Client: My target is a ubiquitin-like domain-containing protein from Chlamydomonadales algae, and my binder is a nanobody.

Target: MDEGESINVRFRHAAGDLGPFAFSEASSVQVLKDKVFAEWPKDGLWSKEPPSQPADVRLIISGKFLDSAKQLKEYKRDMGEVKPDTVVTMLVHIRPQPAPTKQQGTQTPQKQEQKGCGCIIC

Starting binder: QVQLQESGGGLVQPGGSLRLSCAASGSISSMYLVGWYRQPPGKQREWVATIFNYGTLLYADSVKGRFAISRDNAKNTVYLQMNDLKPEDTAVYYCNALEGSDSSWGQGTQVTVSS

The two are predicted to dock like this:
């Protein structure tokens, strides 16, 4: 049977908690990051530093960042005793965004210009 | 790798207070985060509190309102002020620093809450 295949995870951020959500233990960490990004609220404290893409979401358990390519079950030793009703807490860190340096080109469709950088290199 | 050393543990009565210190050999302002964990007797290590390099603070539910994490970048030290201590707070307390993918742990300091 499939006992132990699902893990309930709560994601803790300064703005509040997300979840808990259930994940297969075979889910990649990327699936967790995608869920956090998709569920990120758009108001209140959540809007102060939102992720711009799933890759901005960093998850932490037991003092380490989770590797996006690994499966959740590879971190089971870091979760403590996980029973079917256990909720595992992961911390969420959102990568800081670069300072906004957008050059507002005069052209609507593209882009010439390049001043400075479309926010990439200084 | 940064080296971490905890201090400030000891024996305290229920309802008492202690302040733990975590001294770092390198600059803690360059770490993504510094956190406190604890290992109660016979149990696995559990998360207590974290301070991020941007000043954000997070706490486990069991310690919210009783514990406060803070840091002093000039002294390269992170503190855990523990108030209203209870017997279930008895544990070895460890600090942890995360820089990139490197995780550094201190050796721990014993806190015992007993009447």
């Amino acid at each position: 049977m499939d006992e132990g295949e699902s893990i309930n995870v709560r994601f803790r951020h300064a703005a509040g908690d997300l979840g808990p959500f259930a994940f297969s233990e075979a889910s990649s960490v990327q699936v967790l990051k995608d869920k956090v990004f998709a569920e990120w609220p758009k108001d209140g404290l959540w809007s102060k530093e939102p992720p711009s893409q799933p890759a901005d979401v960093r998850l932490i358990i037991s003092g380490k960042f989770l590797d996006s390519a690994k499966q959740l079950k590879e971190y089971k030793r870091d979760m403590g005793e996980v029973k079917p009703d256990t909720v595992v807490t992961m911390l969420v860190h959102i990568r800081p965004q670069p300072a906004p340096t957008k050059q507002q080109g005069t052209q609507t469709p593209q882009k010439q210009e390049q001043k400075g950088c479309g926010c990439i290199i200084c | 790798q940064v080296q971490l050393q905890e201090s400030g543990g000891g024996l305290v009565q229920p309802g008492g207070s202690l302040r733990l210190s975590c001294a770092a050999s390198g600059s803690i302002s360059s770490m993504y985060l510094v956190g406190w964990y604890r290992q109660p007797p016979g149990k696995q290590r559990e998360w207590v509190a974290t301070i991020f390099n941007y000043g954000t603070l997070l706490y486990a539910d069991s310690v919210k309102g009783r514990f406060a994490i803070s840091r002093d970048n000039a002294k390269n030290t992170v503190y855990l002020q523990m108030n209203d201590l209870k017997p279930e707070d008895t544990a070895v307390y460890y600090c942890n620093a995360l820089e990139g993918s490197d995780s550094s742990w201190g050796q721990g300091t014993q806190v015992t809450v007993s009447s």

Where do they meet?

Consultant: On a patch of target strands bearing Arg12, Ile60, Leu91 and His93, and on nearby loops, including Ser62 to Phe65. Numbering is sequential along each chain, not by an antibody scheme. Every structure and binding effect here is computed rather than measured.

Client: With binder edits tyrosine 32 to phenylalanine and threonine 50 to leucine, does it become less sticky?

Consultant: Yes, far less sticky, by prediction. Tyr32 originally rests against target Phe65, and Thr50 against target Leu91, but this design has no reliable placement. The larger leucine may crowd the interface, though either edit could be responsible. The starting binder remains the current lead.

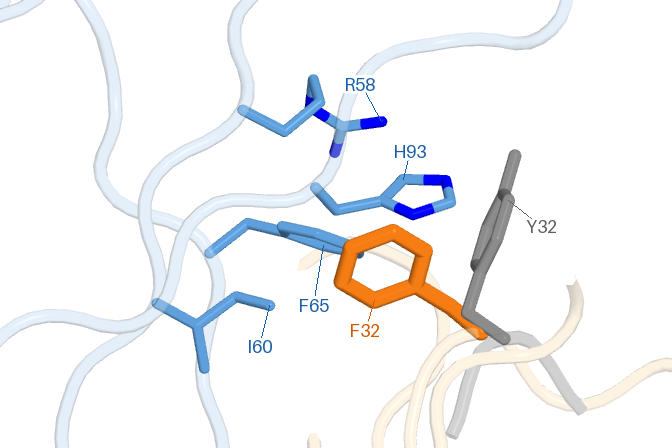
Tyrosine 32 to phenylalanine, overlaid on the earlier pose, with the old side chain gray, the new orange, and target Ile60, Phe65 and His93 blue. These views use one predicted model apiece and draw its polar contacts as dashes; a bond that most other predictions lack is treated as absent in the text.

Client: What's the likely effect of threonine 56 to isoleucine and serine 103 to glutamine?

Consultant: Likely no real change, so neither is kept. Ile56 touches target Ala14 as threonine does. Gln103 trades serine's hydrogen bond to the target's Gly63 backbone for packing against Gly63 and Lys64, while binder Leu98 loses Gly63. These changes may cancel.

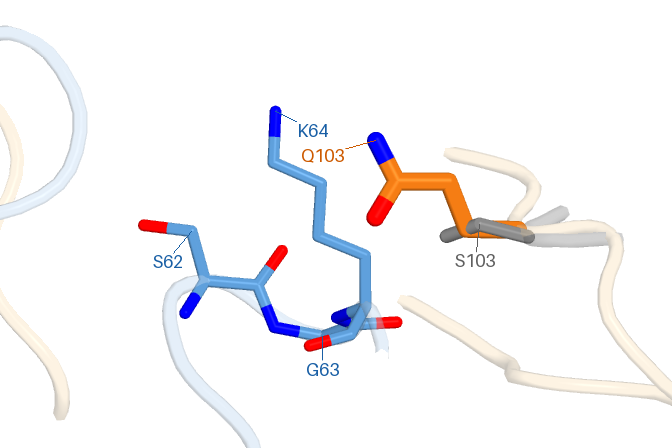
Serine 103 to glutamine, beside target Ser62, Gly63 and Lys64.

Client: In what direction, if any, would tyrosine 32 to alanine, threonine 56 to asparagine and tyrosine 59 to serine move binding?

Consultant: Sharply upward in the prediction, making this the current lead. Ala32 gives up target Phe65, Asn56 still touches target Ala14, and Ser59 keeps the backbone hydrogen bond to target Arg12. Binder Leu33 and Phe52 both lose target Ile60. These contacts don't explain the gain.

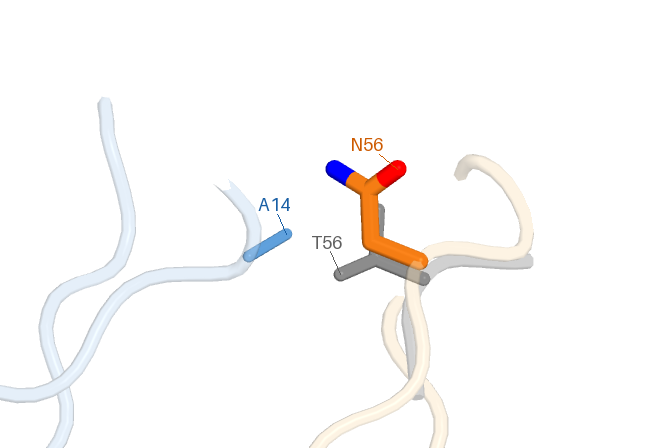
Threonine 56 to asparagine, beside target Ala14.

Client: Does the binder become less sticky with leucine 33 to phenylalanine, serine 101 to valine and serine 103 to aspartate?

Consultant: Yes, predicted binding falls steeply, and no convincing complex emerges. In the current lead, Leu33 touches target Phe65 and His93, Ser103 bonds to target Gly63, and Ser101 has no steady partner. Added bulk at 33 or charge at 103 may fit poorly.

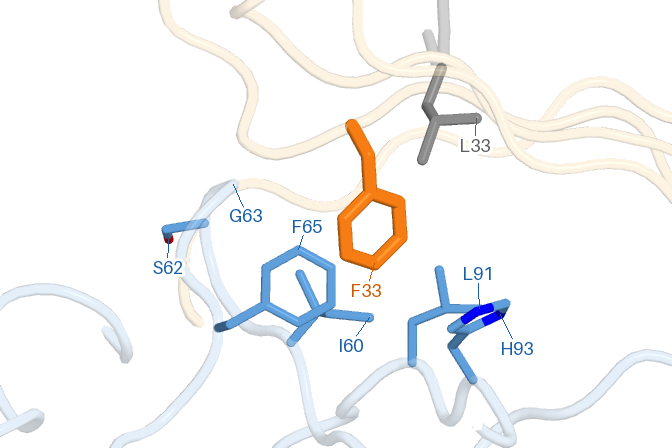
Leucine 33 to phenylalanine, near target Ile60, Phe65 and His93.

Client: What should I expect from phenylalanine 52 to valine and asparagine 96 to arginine?

Consultant: Expect a large loss in binding. Phe52 lies against target His93 and Asn96 against target Gly63, but their replacements cannot be placed confidently. Valine may be too short, or arginine too long beside the target loop.

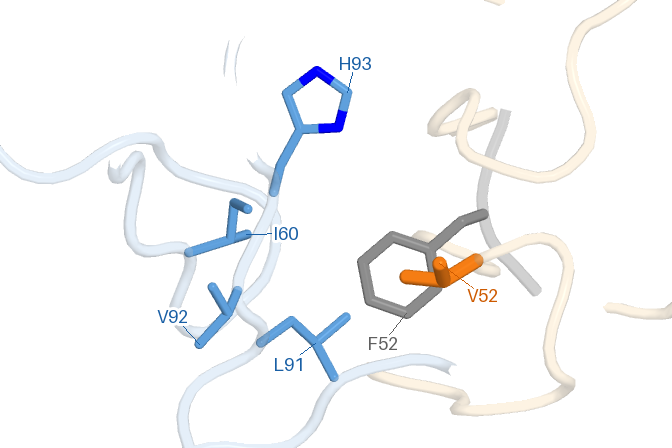
Phenylalanine 52 to valine, near target Ile60, Leu91 and His93.

Client: Which way, if any, would leucine 33 to glutamine and asparagine 96 to phenylalanine move binding?

Consultant: Far downward, by prediction, again without a dependable pose. Glutamine brings a polar group where leucine meets the rings of target Phe65 and His93, and phenylalanine adds bulk where asparagine meets target Gly63. Either could disrupt the fit.

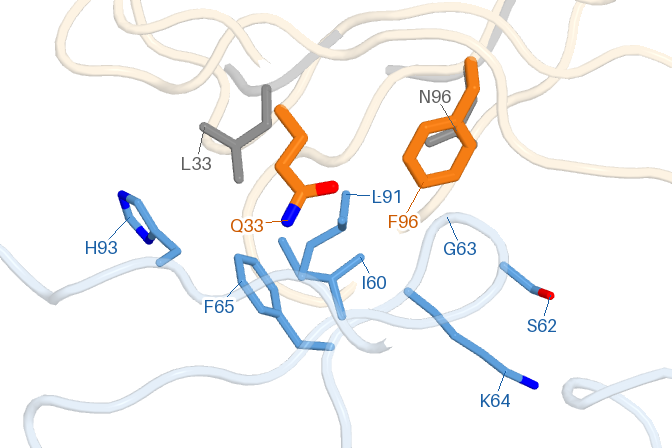
Leucine 33 to glutamine and asparagine 96 to phenylalanine, overlaid on the earlier pose near target Gly63, Phe65 and His93.

Client: With leucine 58 to methionine and glycine 100 to tryptophan, is the binder less sticky?

Consultant: Yes, it is modelled as less sticky. Met58 retains leucine's contacts with target Arg12, His13, Ala14 and Leu91. Where Gly100 only grazes target Phe65, Trp100 reaches target Arg58 and His93, its backbone bonding to that arginine. The added contacts leave the loss unexplained.

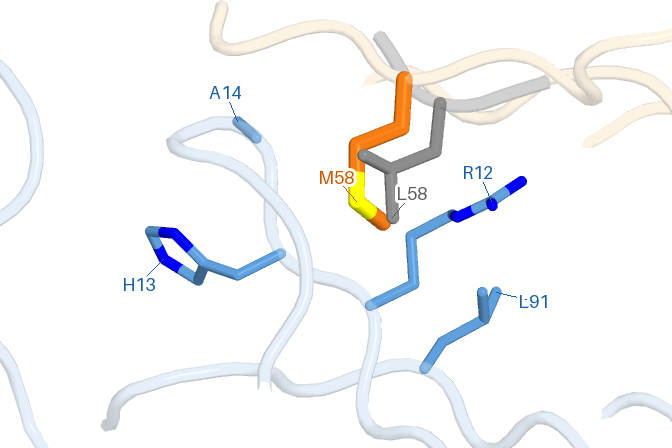
Leucine 58 to methionine, among target Arg12, His13, Ala14 and Leu91.

Client: What's the likely effect of tyrosine 54 to tryptophan and leucine 58 to glutamine?

Consultant: A large predicted loss. Unlike the unengaged Tyr54, Trp54 reaches target Lys48 and Glu49. Gln58 keeps target Arg12 and bonds to the His13 backbone, but loses Ala14 and Leu91. The binder shifts, shedding contacts with target Lys64, Gly80 and His93. New contacts may not compensate for leucine's nonpolar packing.

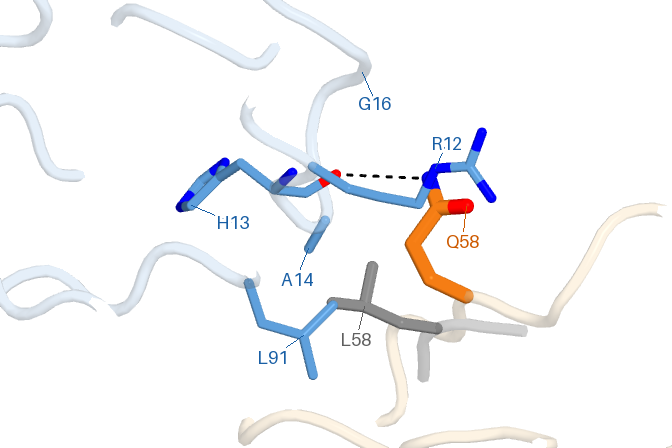
Leucine 58 to glutamine, near target Arg12, His13, Ala14 and Leu91.

Client: In what direction would leucine 58 to isoleucine and leucine 98 to valine move binding?

Consultant: Steeply downward, as modelled. Ile58 loses target His13 and Leu91. Leu98 spans target Ile60, Gly63, Lys64 and Phe65, whereas Val98 reaches only Phe65. The binder shifts, its Leu33 regaining target Ile60. Both replacements remain hydrophobic, suggesting that shape and reach matter.

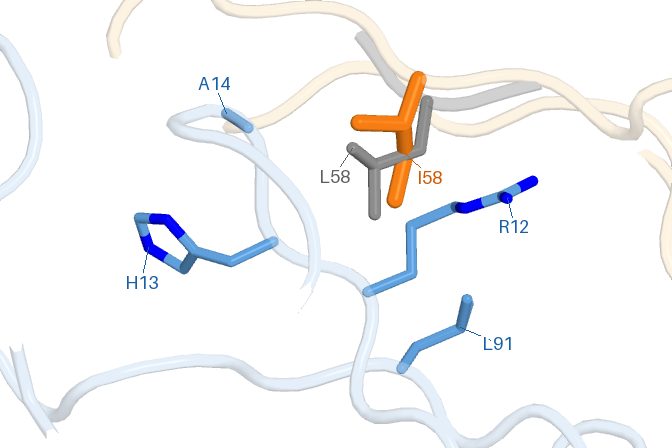
Leucine 58 to isoleucine, near target Arg12, His13, Ala14 and Leu91.

Client: Do asparagine 53 to leucine and glycine 100 to aspartate make the binder less sticky?

Consultant: No, about equally sticky by prediction, so the current lead stands. Leu53 loses asparagine's faint contact with target His93. Asp100 skims target Phe65, as glycine does, and also target Arg58. Both side chains seem peripheral.

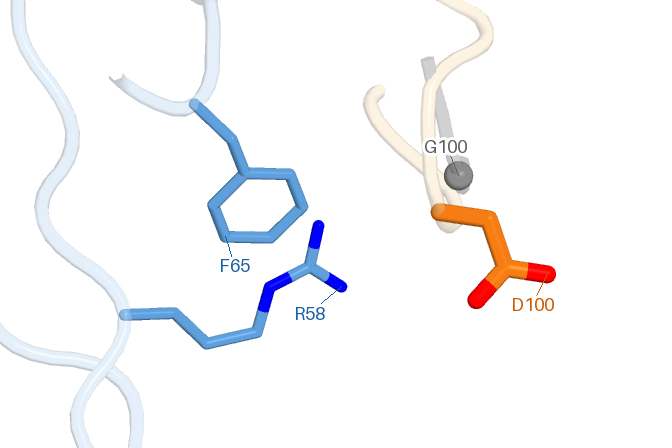
Glycine 100 to aspartate, near target Arg58 and Phe65.

Client: What's the likely result of leucine 33 to tyrosine and leucine 58 to isoleucine?

Consultant: A loss in predicted binding. Position 33 switches from target Phe65 and His93 to Ile60 and Leu91. Ile58 keeps target His13, Ala14 and Leu91 but misses Arg12, again covering less of the patch than leucine.

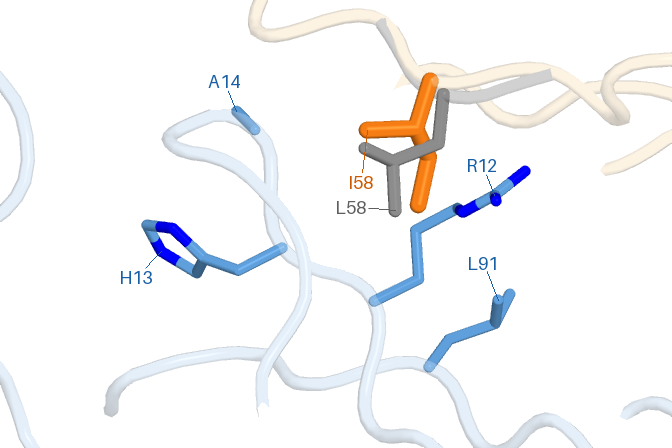
Leucine 58 to isoleucine, with target Arg12, His13, Ala14 and Leu91.

Client: Where would alanine 32 to valine and tyrosine 54 to aspartate move binding?

Consultant: Upward, by prediction, and this becomes the current lead. Val32 reaches target Phe65 and His93, which alanine does not, and binder Leu33 regains target Ile60. Asp54 replaces an unengaged tyrosine and sits near the similarly charged target Glu49. Better packing may outweigh that repulsion.

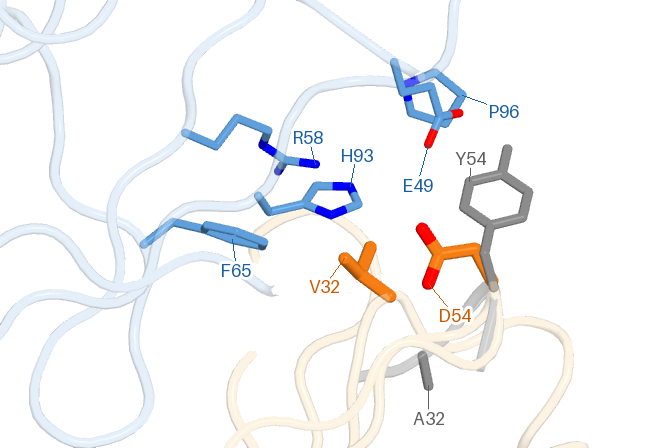
Alanine 32 to valine and tyrosine 54 to aspartate, near target Glu49, Phe65 and His93.

Client: With leucine 58 to isoleucine and serine 103 to leucine, does the binder become less sticky?

Consultant: Yes, much less so in the prediction. Ile58 loses target Ala14, and Leu103 touches target Gly63 without serine's hydrogen bond. Binder Val32 loses target His93, and contacts around Gly63 rearrange. New hydrogen bonds to target Glu81 and His93 apparently cannot compensate.

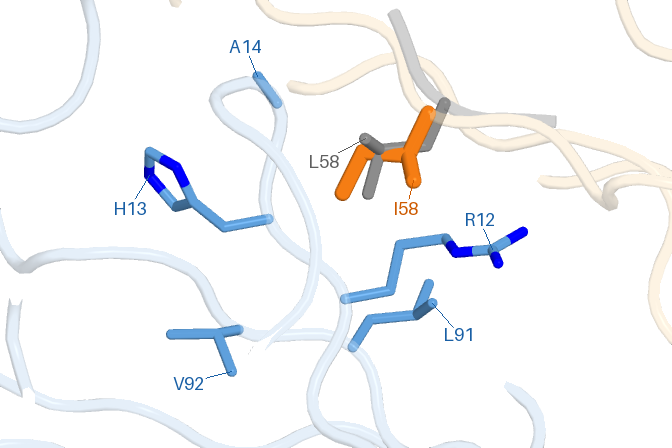
Leucine 58 to isoleucine, beside target Arg12, His13, Ala14 and Leu91.

Client: What's the likely effect of asparagine 56 to glutamate, leucine 98 to glycine and glycine 100 to valine?

Consultant: A large expected loss, with no trustworthy pose. In the current lead, Asn56 touches target Ala14 and Gly100 is marginal, while Leu98 covers target Ile60 and Gly63 through Phe65. Removing that leucine's side chain is a plausible cause, though not isolated.

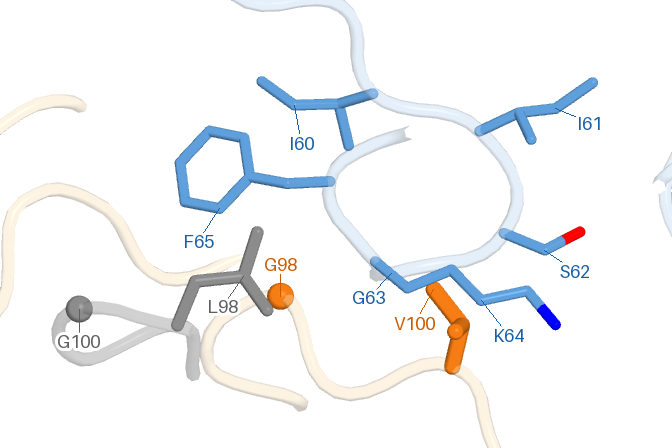
Leucine 98 to glycine and glycine 100 to valine, overlaid on the earlier pose beside target Ile60 through Phe65.

Client: Which way would threonine 50 to alanine and phenylalanine 52 to valine move binding?

Consultant: Downward, as computed. Packing on target Leu91 and His93, respectively, dwindles to a light touch. Binder Leu33 also loses target Ile60, and binder Leu58 loses target Arg12. The smaller side chains probably leave the strands poorly covered.

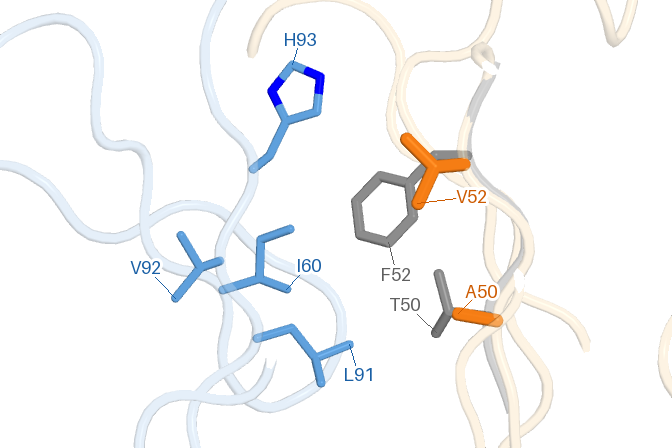
Threonine 50 to alanine and phenylalanine 52 to valine, near target Ile60, Leu91 and His93.

Client: Is the binder less sticky with leucine 58 to lysine, serine 59 to glutamate and leucine 98 to serine?

Consultant: Yes, far less by prediction, and its placement is uncertain. Ser59 bonds to target Arg12 through its backbone, so the leucines are likelier suspects. Lysine brings positive charge toward Arg12, and serine offers little to replace leucine's packing around target Phe65.

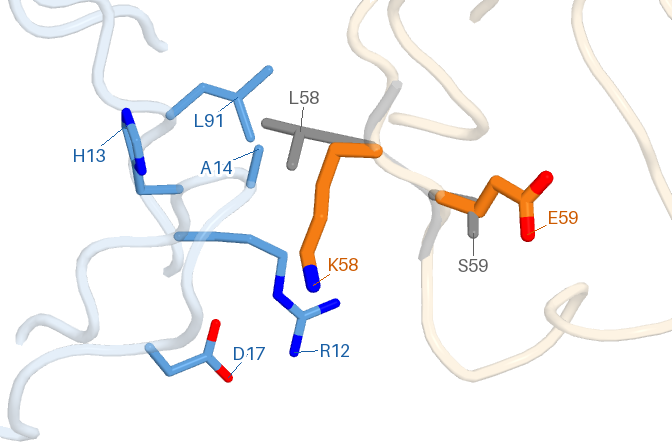
Leucine 58 to lysine and serine 59 to glutamate, overlaid on the earlier pose near target Arg12, Ala14 and Leu91.

Client: What's the likely effect of valine 32 to tyrosine and serine 103 to threonine?

Consultant: A predicted gain, so both are kept. Tyr32 retains valine's contacts with target Phe65 and His93 and adds a hydrogen bond to His93. Thr103 preserves the bond to target Gly63 and adds packing there. Binder Asp54 and Asn96 gain hydrogen bonds to target His93 and Ser62, respectively, and binder Phe52 reaches target Leu91, although some packing on target Gly63 and Ile60 disappears. Both replacements combine a hydroxyl with nonpolar surface, which may help.

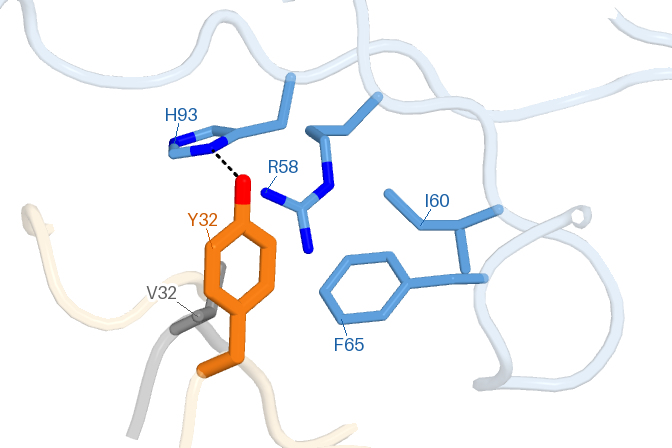
Valine 32 to tyrosine, near target Arg58, Ile60, Phe65 and His93.

Client: Which design is best overall?

Consultant: That one, with predicted binding far above the start. It carries Asp54, Asn56, Ser59 and Thr103, with position 32 back at tyrosine.

Final binder: QVQLQESGGGLVQPGGSLRLSCAASGSISSMYLVGWYRQPPGKQREWVATIFNDGNLLSADSVKGRFAISRDNAKNTVYLQMNDLKPEDTAVYYCNALEGSDTSWGQGTQVTVSS

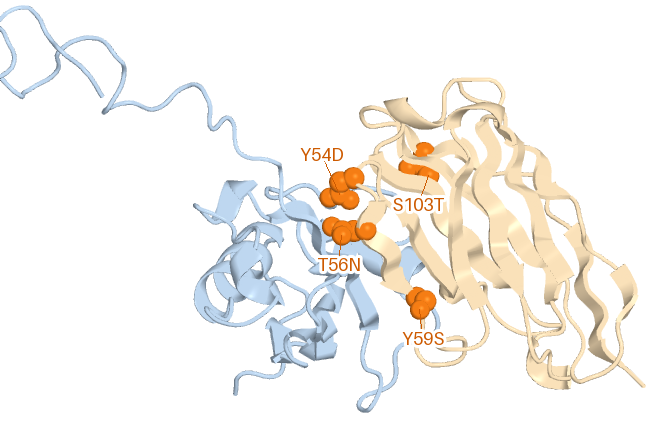
The final complex, with the target pale blue, the binder pale orange, and side chains differing from the start as orange spheres.

Client: What does this target want from a binder?

Consultant: The predictions favor closely fitted hydrophobic side chains: Leu58 against target Arg12, His13, Ala14 and Leu91; Leu98 along target Gly63 to Phe65; and Leu33, Thr50 and aromatic Phe52 over the target's strands. Framework Tyr37, Trp47 and Asp61 support the interface but are untested.

Around that core, they favor tyrosine at 32 and threonine at 103, which both pack and hydrogen-bond, although smaller residues at 32 also appear in improved designs. Small polar residues suit 54, 56 and 59.

Because every design combines edits, single-position lessons remain inferences. Still, the predictions argue against replacing the three leucines, even conservatively, shrinking Phe52, or putting a bulky residue at 96.